A site that mixes exposed hydrophobic side chains with loops rich in polar backbone poses a double problem: a binder has to cover the greasy surface while finding hydrogen-bond partners for the polar groups it buries. Here that site belongs to the conjugative transfer signal peptidase TraF of Allosphingosinicella indica, and the binder is a 67-residue minibinder with two helices and a short tail.

Target sequence: MAALSVPSVLTPSPGLLWNASASVPTGLYVVTKRAGWRKGDLVAARLPAASRTLASARNYLPAGLPALKRVAAISPDHLCARSDRLFVNGALVALRRSADRAGRALPHWQGCRRLAPDELLLLAPASHSFDGRYFGPSHRRDIIGLARKW

Starting binder: SKNEKVREIYRQMDYLLQQIKKLIKKMRENGGDDEESEKLKKQIEKLIKKLKKLSKQYNKLVPDAIP

Backbone model:
Amino acid sequence: MAALSVPSVLTPSPGLLWNASASVPTGLYVVTKRAGWRKGDLVAARLPAASRTLASARNYLPAGLPALKRVAAISPDHLCARSDRLFVNGALVALRRSADRAGRALPHWQGCRRLAPDELLLLAPASHSFDGRYFGPSHRRDIIGLARKW
Amino acid sequence: SKNEKVREIYRQMDYLLQQIKKLIKKMRENGGDDEESEKLKKQIEKLIKKLKKLSKQYNKLVPDAIP
Repeated sequence: MAALSVPSVLTPSPGLLWNASASVPTGLYVVTKRAGWRKGDLVAARLPAASRTLASARNYLPAGLPALKRVAAISPDHLCARSDRLFVNGALVALRRSADRAGRALPHWQGCRRLAPDELLLLAPASHSFDGRYFGPSHRRDIIGLARKW
Repeated sequence: SKNEKVREIYRQMDYLLQQIKKLIKKMRENGGDDEESEKLKKQIEKLIKKLKKLSKQYNKLVPDAIP
């Protein structure tokens, strides 16, 4: 499980990641560790620990592999999730489905919060992307680096 | 089983990715030799084609995946 992501971490920068999924273009990505990120950046990130079991069990992503997502919000942005909608600073940024393509329920966090300095919201444009619209903000310690398509 | 097939596809992808890493390292250590760099790039492209085929197999096996 961890072998694909662990070789990337053990290899001196830059790292390489193969994306087989449809949430971003399929292909080879170069991953570079950096001190910070900005809205719109594509990052390689481990899913939050609580979400890894669900993702692995449903074959969304093997537990040890990082995902590629865009930074949709950073501190001190204000997030609100209501019903099937997710807002950043009052602007609608994502819709949430009640179930995945197999009809299995997806988690739906609710409420409003301001992002802490070590938090960020990760989203992909795909309507079935398993990302922060379902499991909430990610922590900076789970960010492996900035990704660009090779 | 389906899970065994998924794990096998990821193992094959990892193997090909490790080969690509070796070729990119060799290309960077090449010091700007254009002919050798082009040869290495073509080898990388062949491995990328294999990865694309494996990705299609993966997507057929787990169409419900939400990466």

Every structure and every effect on binding described here is computed, not measured. Each trial makes its swaps in the parent sequence, meaning the best binder so far.

Q: What follows from R7E, E36L and P67V? Binder Arg7 touches target Met1, binder Glu36 has no lasting contact, and the tail's Pro67 rests on target Ser21 while its backbone hydrogen-bonds to target Lys69.

A: Predicted affinity is about the same, and the parent sequence stays. Binder Glu7 and Leu36 lie off the interface, and Val67 meets target Lys69. A new salt bridge from binder Asp64 to target Arg101 may offset the packing lost elsewhere.

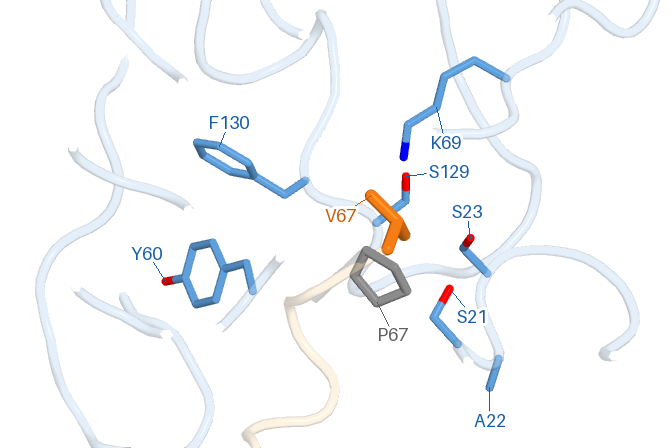
P67V is shown near target Ser21, Tyr60 and Lys69, with the old side chain gray, the new one orange and target residues blue. Here and below, any dashes link polar atoms that lie close in one sampled model; the text follows the consensus of the predictions, so the two can differ.

Q: How does P67V fare alongside I66R? Binder Ile66 lies against target His128 and shares a backbone hydrogen bond with target Phe130.

A: Again predicted affinity hardly moves, and neither swap is kept. Binder Arg66 still touches target His128 but gives up the backbone bond. Binder Val67 settles among target Tyr60, Leu106, His128, Phe130 and Tyr134 and bonds to the His128 backbone, so gains and losses may cancel.

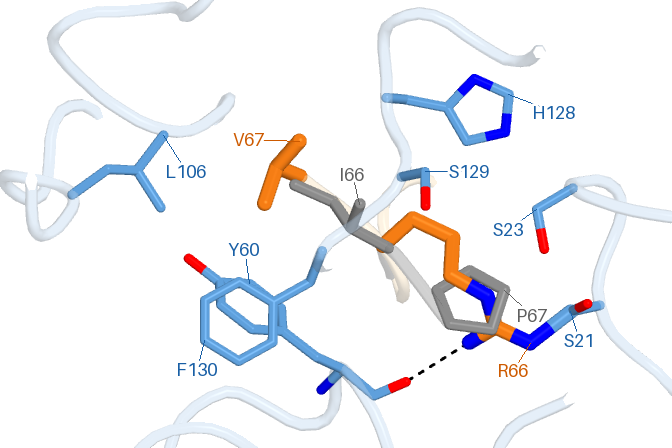
P67V and I66R appear near target Tyr60, His128 and Phe130, with the old binder laid onto the new pose.

Q: What do V6E, D64E and A65F do together? Binder Val6 grazes target Asn59, binder Asp64 brushes target Tyr60, Arg101, Ala102 and Arg104, and binder Ala65 sits against target Tyr60.

A: They are predicted to destabilize the complex. Binder Glu64 forms a salt bridge with target Arg101 and Phe65 stays on target Tyr60, but the binder shifts, and its first helix loses contact with target Leu4, Ala20 and Pro62. Those losses probably outweigh the salt bridge.

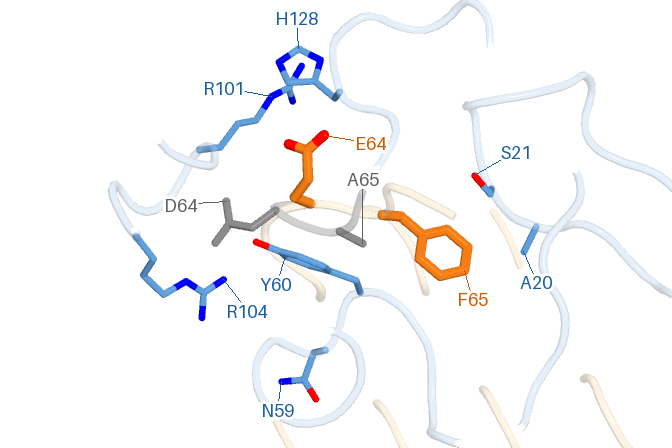
A65F and D64E are shown with target Tyr60, Arg101 and His128.

Q: What about M13F with A65D? Met13, on the binder's first helix, touches target Ala20, and the tail's Ala65 touches target Tyr60.

A: Predicted affinity decreases. In a shifted pose, binder Phe13 reaches target Trp18, and binder Asp65 leaves target Tyr60 to pair with target Arg101. Binder Leu17 also moves off target Leu16. The new charge pair apparently does not repay the rearrangement, though either swap could be responsible.

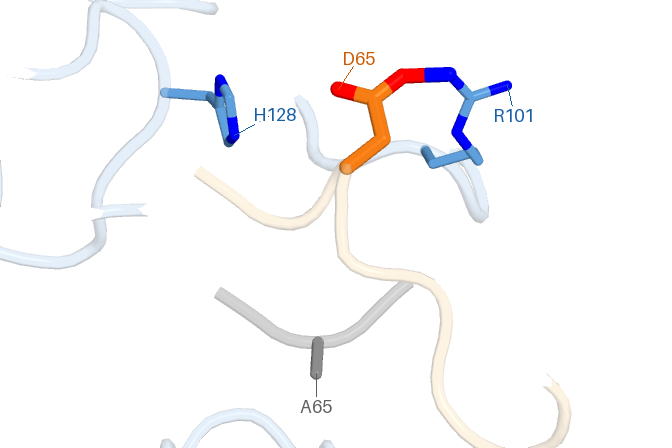
A65D is shown with target Arg101 and His128, the old binder overlaid on the new pose.

Q: How does the complex respond to R7L, S55T and I66P? Ser55, on the binder's second helix, hydrogen-bonds to target Trp18 and touches target Ala20. Binder Arg7 meets target Met1, and binder Ile66 meets target His128 and Phe130.

A: Predicted affinity is essentially unchanged, so the parent sequence stands. Binder Thr55 keeps the serine's contacts, as its similar hydroxyl would suggest. Binder Leu7 leaves the target, and Pro66, having no amide hydrogen, loses the backbone bond to target Phe130.

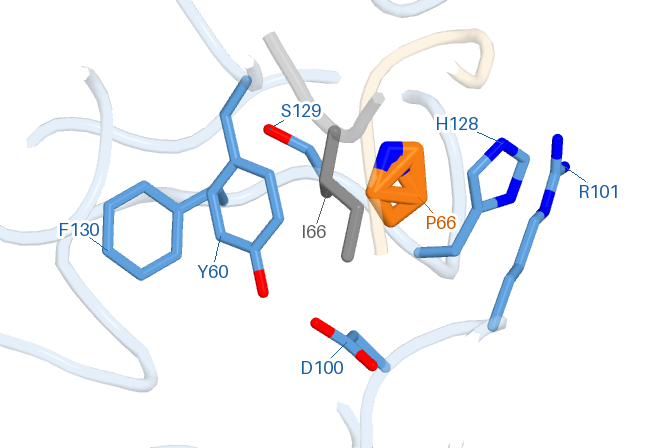
I66P is shown beside target His128, Ser129 and Phe130.

Q: What happens with Q18V and R28W? Neither Gln18 nor Arg28, both on the binder's first helix, has a persistent target contact.

A: The pair is predicted to destabilize the complex. Binder Trp28 finds target Pro14, while Val18 stays clear. The first helix gains some contacts and sheds others, which does not clearly explain the decline.

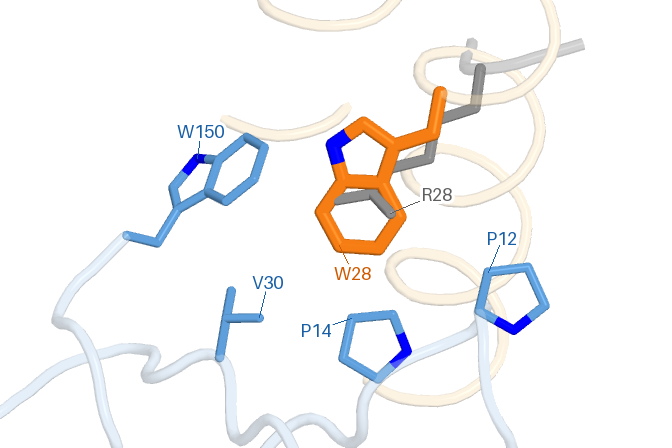
R28W appears with target Pro12, Pro14 and Trp150.

Q: What is the effect of L17A, R28K and A65S? Binder Leu17 leans on target Leu16, binder Ala65 leans on target Tyr60, and binder Arg28 has no regular partner.

A: Predicted affinity decreases sharply. Binder Ala17 only skims target Trp18, binder Ser65 only skims target Tyr60, and Lys28 remains unengaged. The likely cause is thinner hydrophobic contact in both helix and tail.

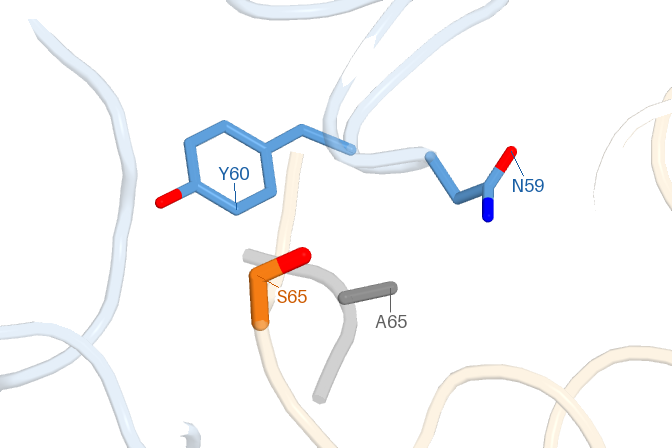
A65S is shown next to target Asn59 and Tyr60.

Q: How do L51M and S55Q fare? Binder Leu51 lies against target Trp18, the residue to which binder Ser55 hydrogen-bonds.

A: Predicted affinity decreases. Both new side chains keep the old contacts, but the pose moves and binder Asn59 loses its hydrogen bond to the backbone of target Ala20. The longer glutamine may hold the second helix too far out.

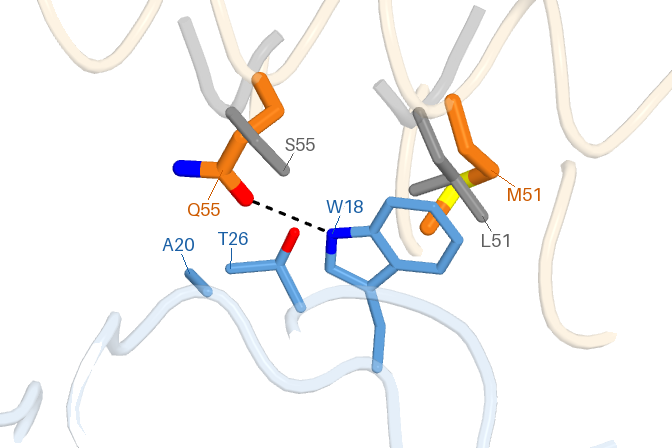
S55Q and L51M are shown with target Trp18, Ala20 and Thr26.

Q: What comes of D64A, A65M and I66R? In the binder's tail, Asp64 lightly contacts target Tyr60 and the target's Arg101 loop, Ala65 touches target Tyr60, and Ile66 engages target His128 and Phe130.

A: These swaps are predicted to stabilize the complex, and all three enter the parent sequence. Binder Met65 nestles among target Tyr60, Asp100, Leu106, His128, Phe130 and Tyr134. Backbone hydrogen bonds join binder Ala64 to target Arg101, and binder Arg66 to target His128 and Phe130, although Arg66 sits near the like charge of target Arg101. A flexible hydrophobic side chain in a largely aromatic pocket, with backbone pairing on either side, plausibly explains the gain, but no single swap can be credited.

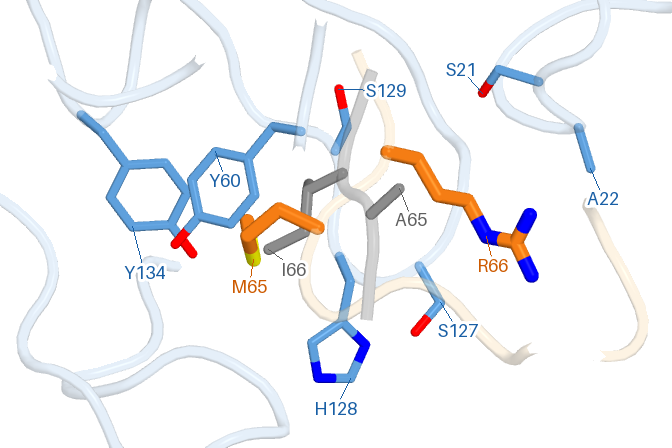
I66R and A65M appear among target Ala22, Tyr60, His128 and Tyr134.

Q: What do I20Y and R66N do to this new parent sequence? Binder Ile20 grazes target Leu16 and Leu28, and binder Arg66 touches target Ala22 besides making its backbone bonds.

A: Predicted affinity decreases steeply. Yet binder Tyr20 contacts both leucines more fully, and binder Asn66 keeps the backbone bonds while adding hydrogen bonds to target Ser23 and Ser127. Binder Ile24 loses target Leu16, but the contacts do not account for so large a drop.

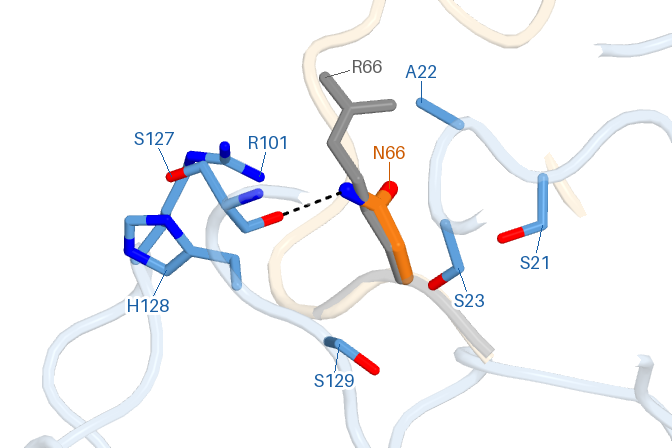
R66N is shown with target Ala22, Ser23, Ser127 and His128.

Q: What follows from Y10V and K41S? Tyr10, on the binder's first helix, covers target Pro62 and Leu65, while binder Lys41 just reaches target Leu4.

A: The swaps are predicted to destabilize the complex. Binder Val10 retains only target Pro62, and Ser41 has no lasting contact. Valine is probably too short to span the patch that the ring covers.

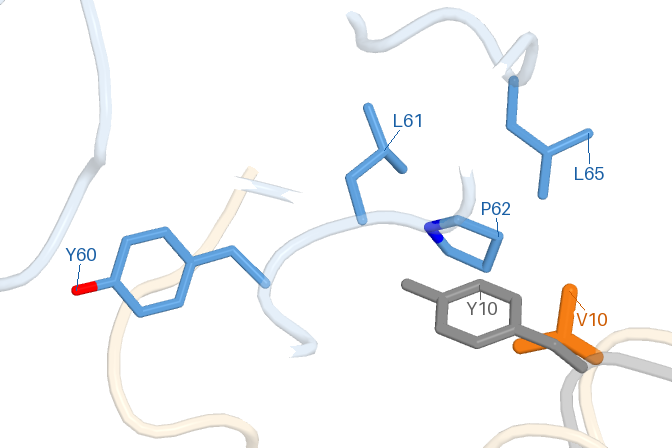
Y10V is shown near target Pro62 and Leu65.

Q: How does N3Q combine with M13F? Binder Asn3 touches and hydrogen-bonds to target Asn59, and binder Met13 rests on target Ala20.

A: Predicted affinity decreases. Binder Gln3 still touches target Asn59 but without the hydrogen bond, and binder Phe13 contacts target Trp18 and Ala20. Both trials with Phe13 fall behind, hinting that a rigid ring fits poorly here, although neither isolates it.

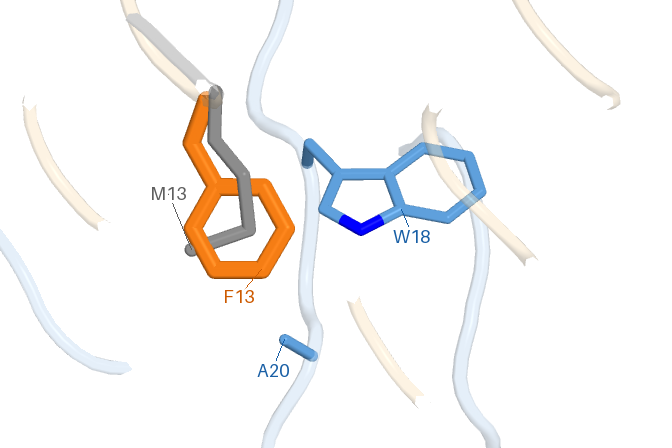
M13F appears beside target Trp18 and Ala20.

Q: What happens with K41N, S55G and N59A? Binder Lys41 brushes target Leu4, binder Ser55 hydrogen-bonds to target Trp18, and binder Asn59 bonds to the backbone of target Ala20.

A: This combination is predicted to destabilize the complex greatly. None of the new residues holds a target contact, and the binder shifts. The lost hydrogen bonds probably help position the second helix, and glycine may also weaken the helix itself.

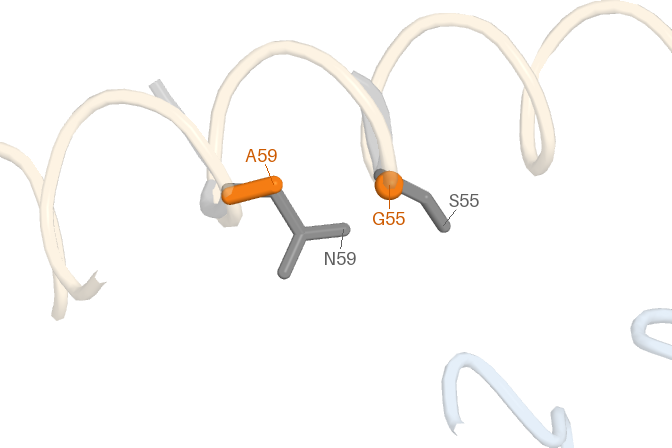
S55G and N59A are shown with the old binder laid onto the new pose and no target residue near enough to draw.

Q: What about L17I with I48V? Binder Leu17 touches target Leu16, and Ile48, on the binder's second helix, touches target Trp18 and Trp150.

A: Predicted affinity decreases. Binder Ile17 contacts target Trp18 instead of Leu16, and binder Val48 no longer reaches target Trp150. Since both swaps stay hydrophobic, branching and length seem to matter on this surface.

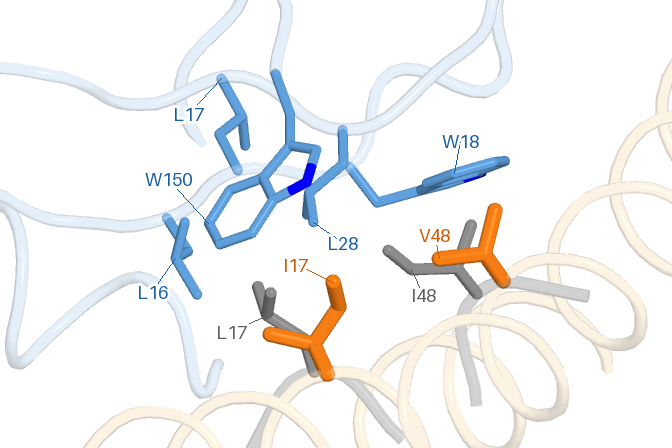
L17I and I48V are shown with target Leu16, Trp18 and Trp150.

Q: What is the effect of S55L and N59W? Binder Ser55 and Asn59 hydrogen-bond to target Trp18 and Ala20, respectively.

A: There is a large decrease in predicted affinity, and the binder cannot be placed reliably, so its new contacts are unknown. Presumably these bulky side chains neither fit so close an approach nor replace the hydrogen bonds.

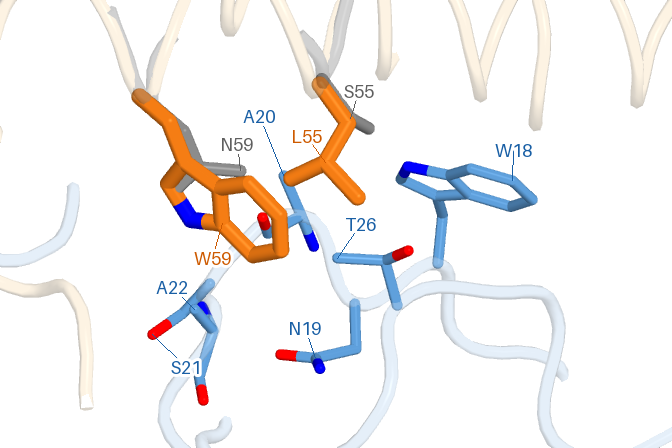
N59W and S55L appear near target Trp18, Ala20 and Thr26, with the variant laid onto the earlier design's pose.

Q: How do M13L and S55T fare? Binder Met13 and Ser55 both touch target Ala20, and the serine also bonds to target Trp18.

A: Predicted affinity increases, and both swaps join the parent sequence. Binder Leu13 lies against target Trp18, while binder Thr55 keeps the serine's contacts and adds target Thr26. Binder Tyr10 also gains target Leu61. Snugger packing around a preserved hydrogen bond is a reasonable explanation, but S55T also featured in a neutral trial, so the credit stays with the pair.

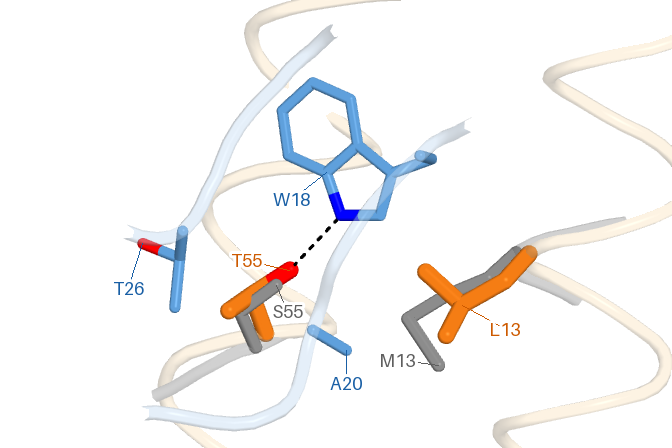
S55T and M13L are shown with target Trp18, Ala20 and Thr26.

Q: What comes of N59T and M65W? Binder Asn59 bonds to the backbone of target Ala20, and binder Met65 fills the pocket around target Tyr60, Phe130 and Tyr134.

A: They are predicted to destabilize the complex severely. The pose shifts, binder Thr59 loses touch with the target, and binder Trp65 merely brushes target Arg58, Tyr60, Asp100 and Arg104. Threonine is probably too short for the bond, and tryptophan too large for the pocket.

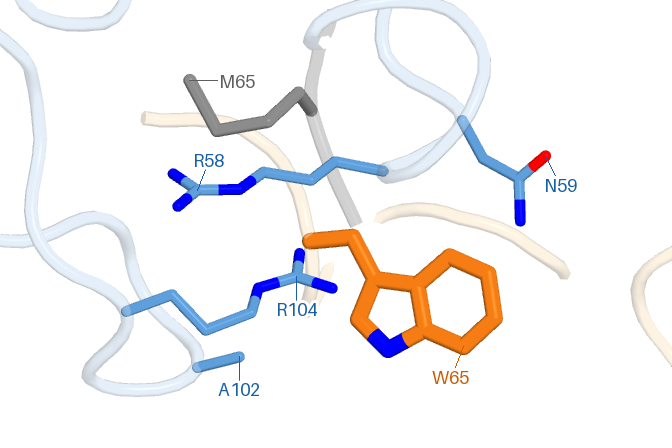
M65W is shown near target Arg58 and Arg104, the old binder overlaid on the new pose.

Q: What do N3R, Y10F and K52D do? Binder Asn3 touches target Asn59, and binder Lys52 lies along target Trp18. Binder Tyr10 covers target Leu61, Pro62 and Leu65 and hydrogen-bonds to the backbone of target Tyr60.

A: Predicted affinity decreases greatly, and the binder moves. Its Arg3 has no steady partner, its Phe10 keeps only target Pro62, and its Asp52 scarcely reaches target Trp18. Losing the tyrosine hydroxyl and the lysine's long aliphatic stem may both contribute.

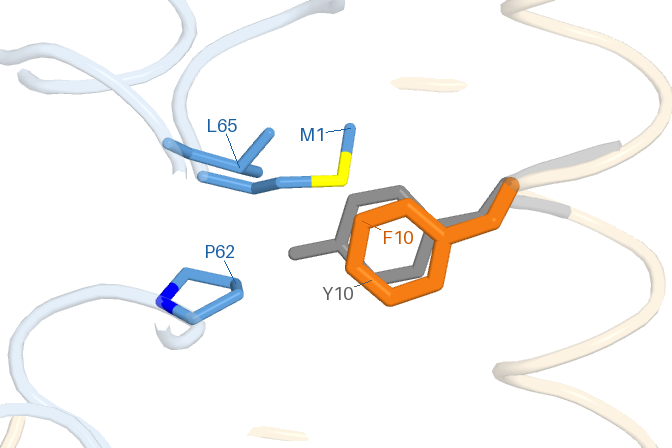
Y10F appears with target Met1, Pro62 and Leu65, the old binder laid onto the new pose.

The best design overall carries M13L, S55T, D64A, A65M and I66R. Its predicted affinity exceeds that of the starting binder, and its interface is modelled with confidence.

Final binder: SKNEKVREIYRQLDYLLQQIKKLIKKMRENGGDDEESEKLKKQIEKLIKKLKKLTKQYNKLVPAMRP

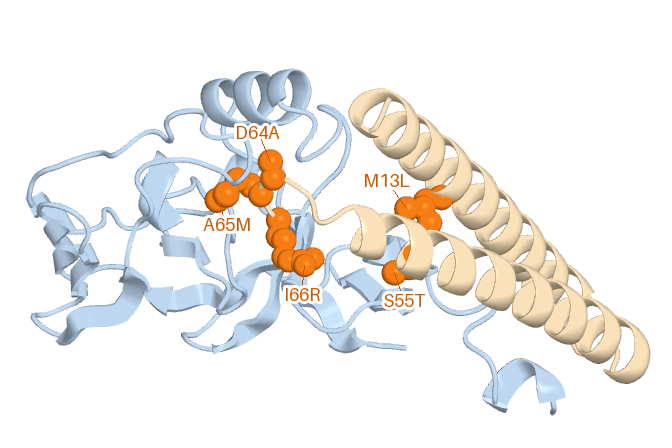
The whole final complex is shown with the target pale blue, the binder pale orange and the side chains that differ from the start as orange spheres.

The predictions favor a binder that covers target Leu16 and Trp18 with aliphatic side chains, here Leu13, Leu17, Ile48, Leu51 and the stem of Lys52. Beside these, they favor a small hydroxyl residue at binder position 55 and asparagine at 59, bonding to target Trp18 and Ala20, with tyrosine at binder position 10 over target Pro62 and Leu65. In the tail, they favor methionine at 65 in the target's aromatic pocket, flanked by residues whose backbones pair with target Arg101, His128 and Phe130.

The cautions are inferred from combined swaps. The predictions argue against shortening binder residues 10, 17, 48 or 52, placing aromatic rings at 13 or 65, making 65 small and polar, putting glycine or a long side chain at 55, and replacing the binder's Asn59. An added salt bridge to target Arg101 never comes with a predicted gain.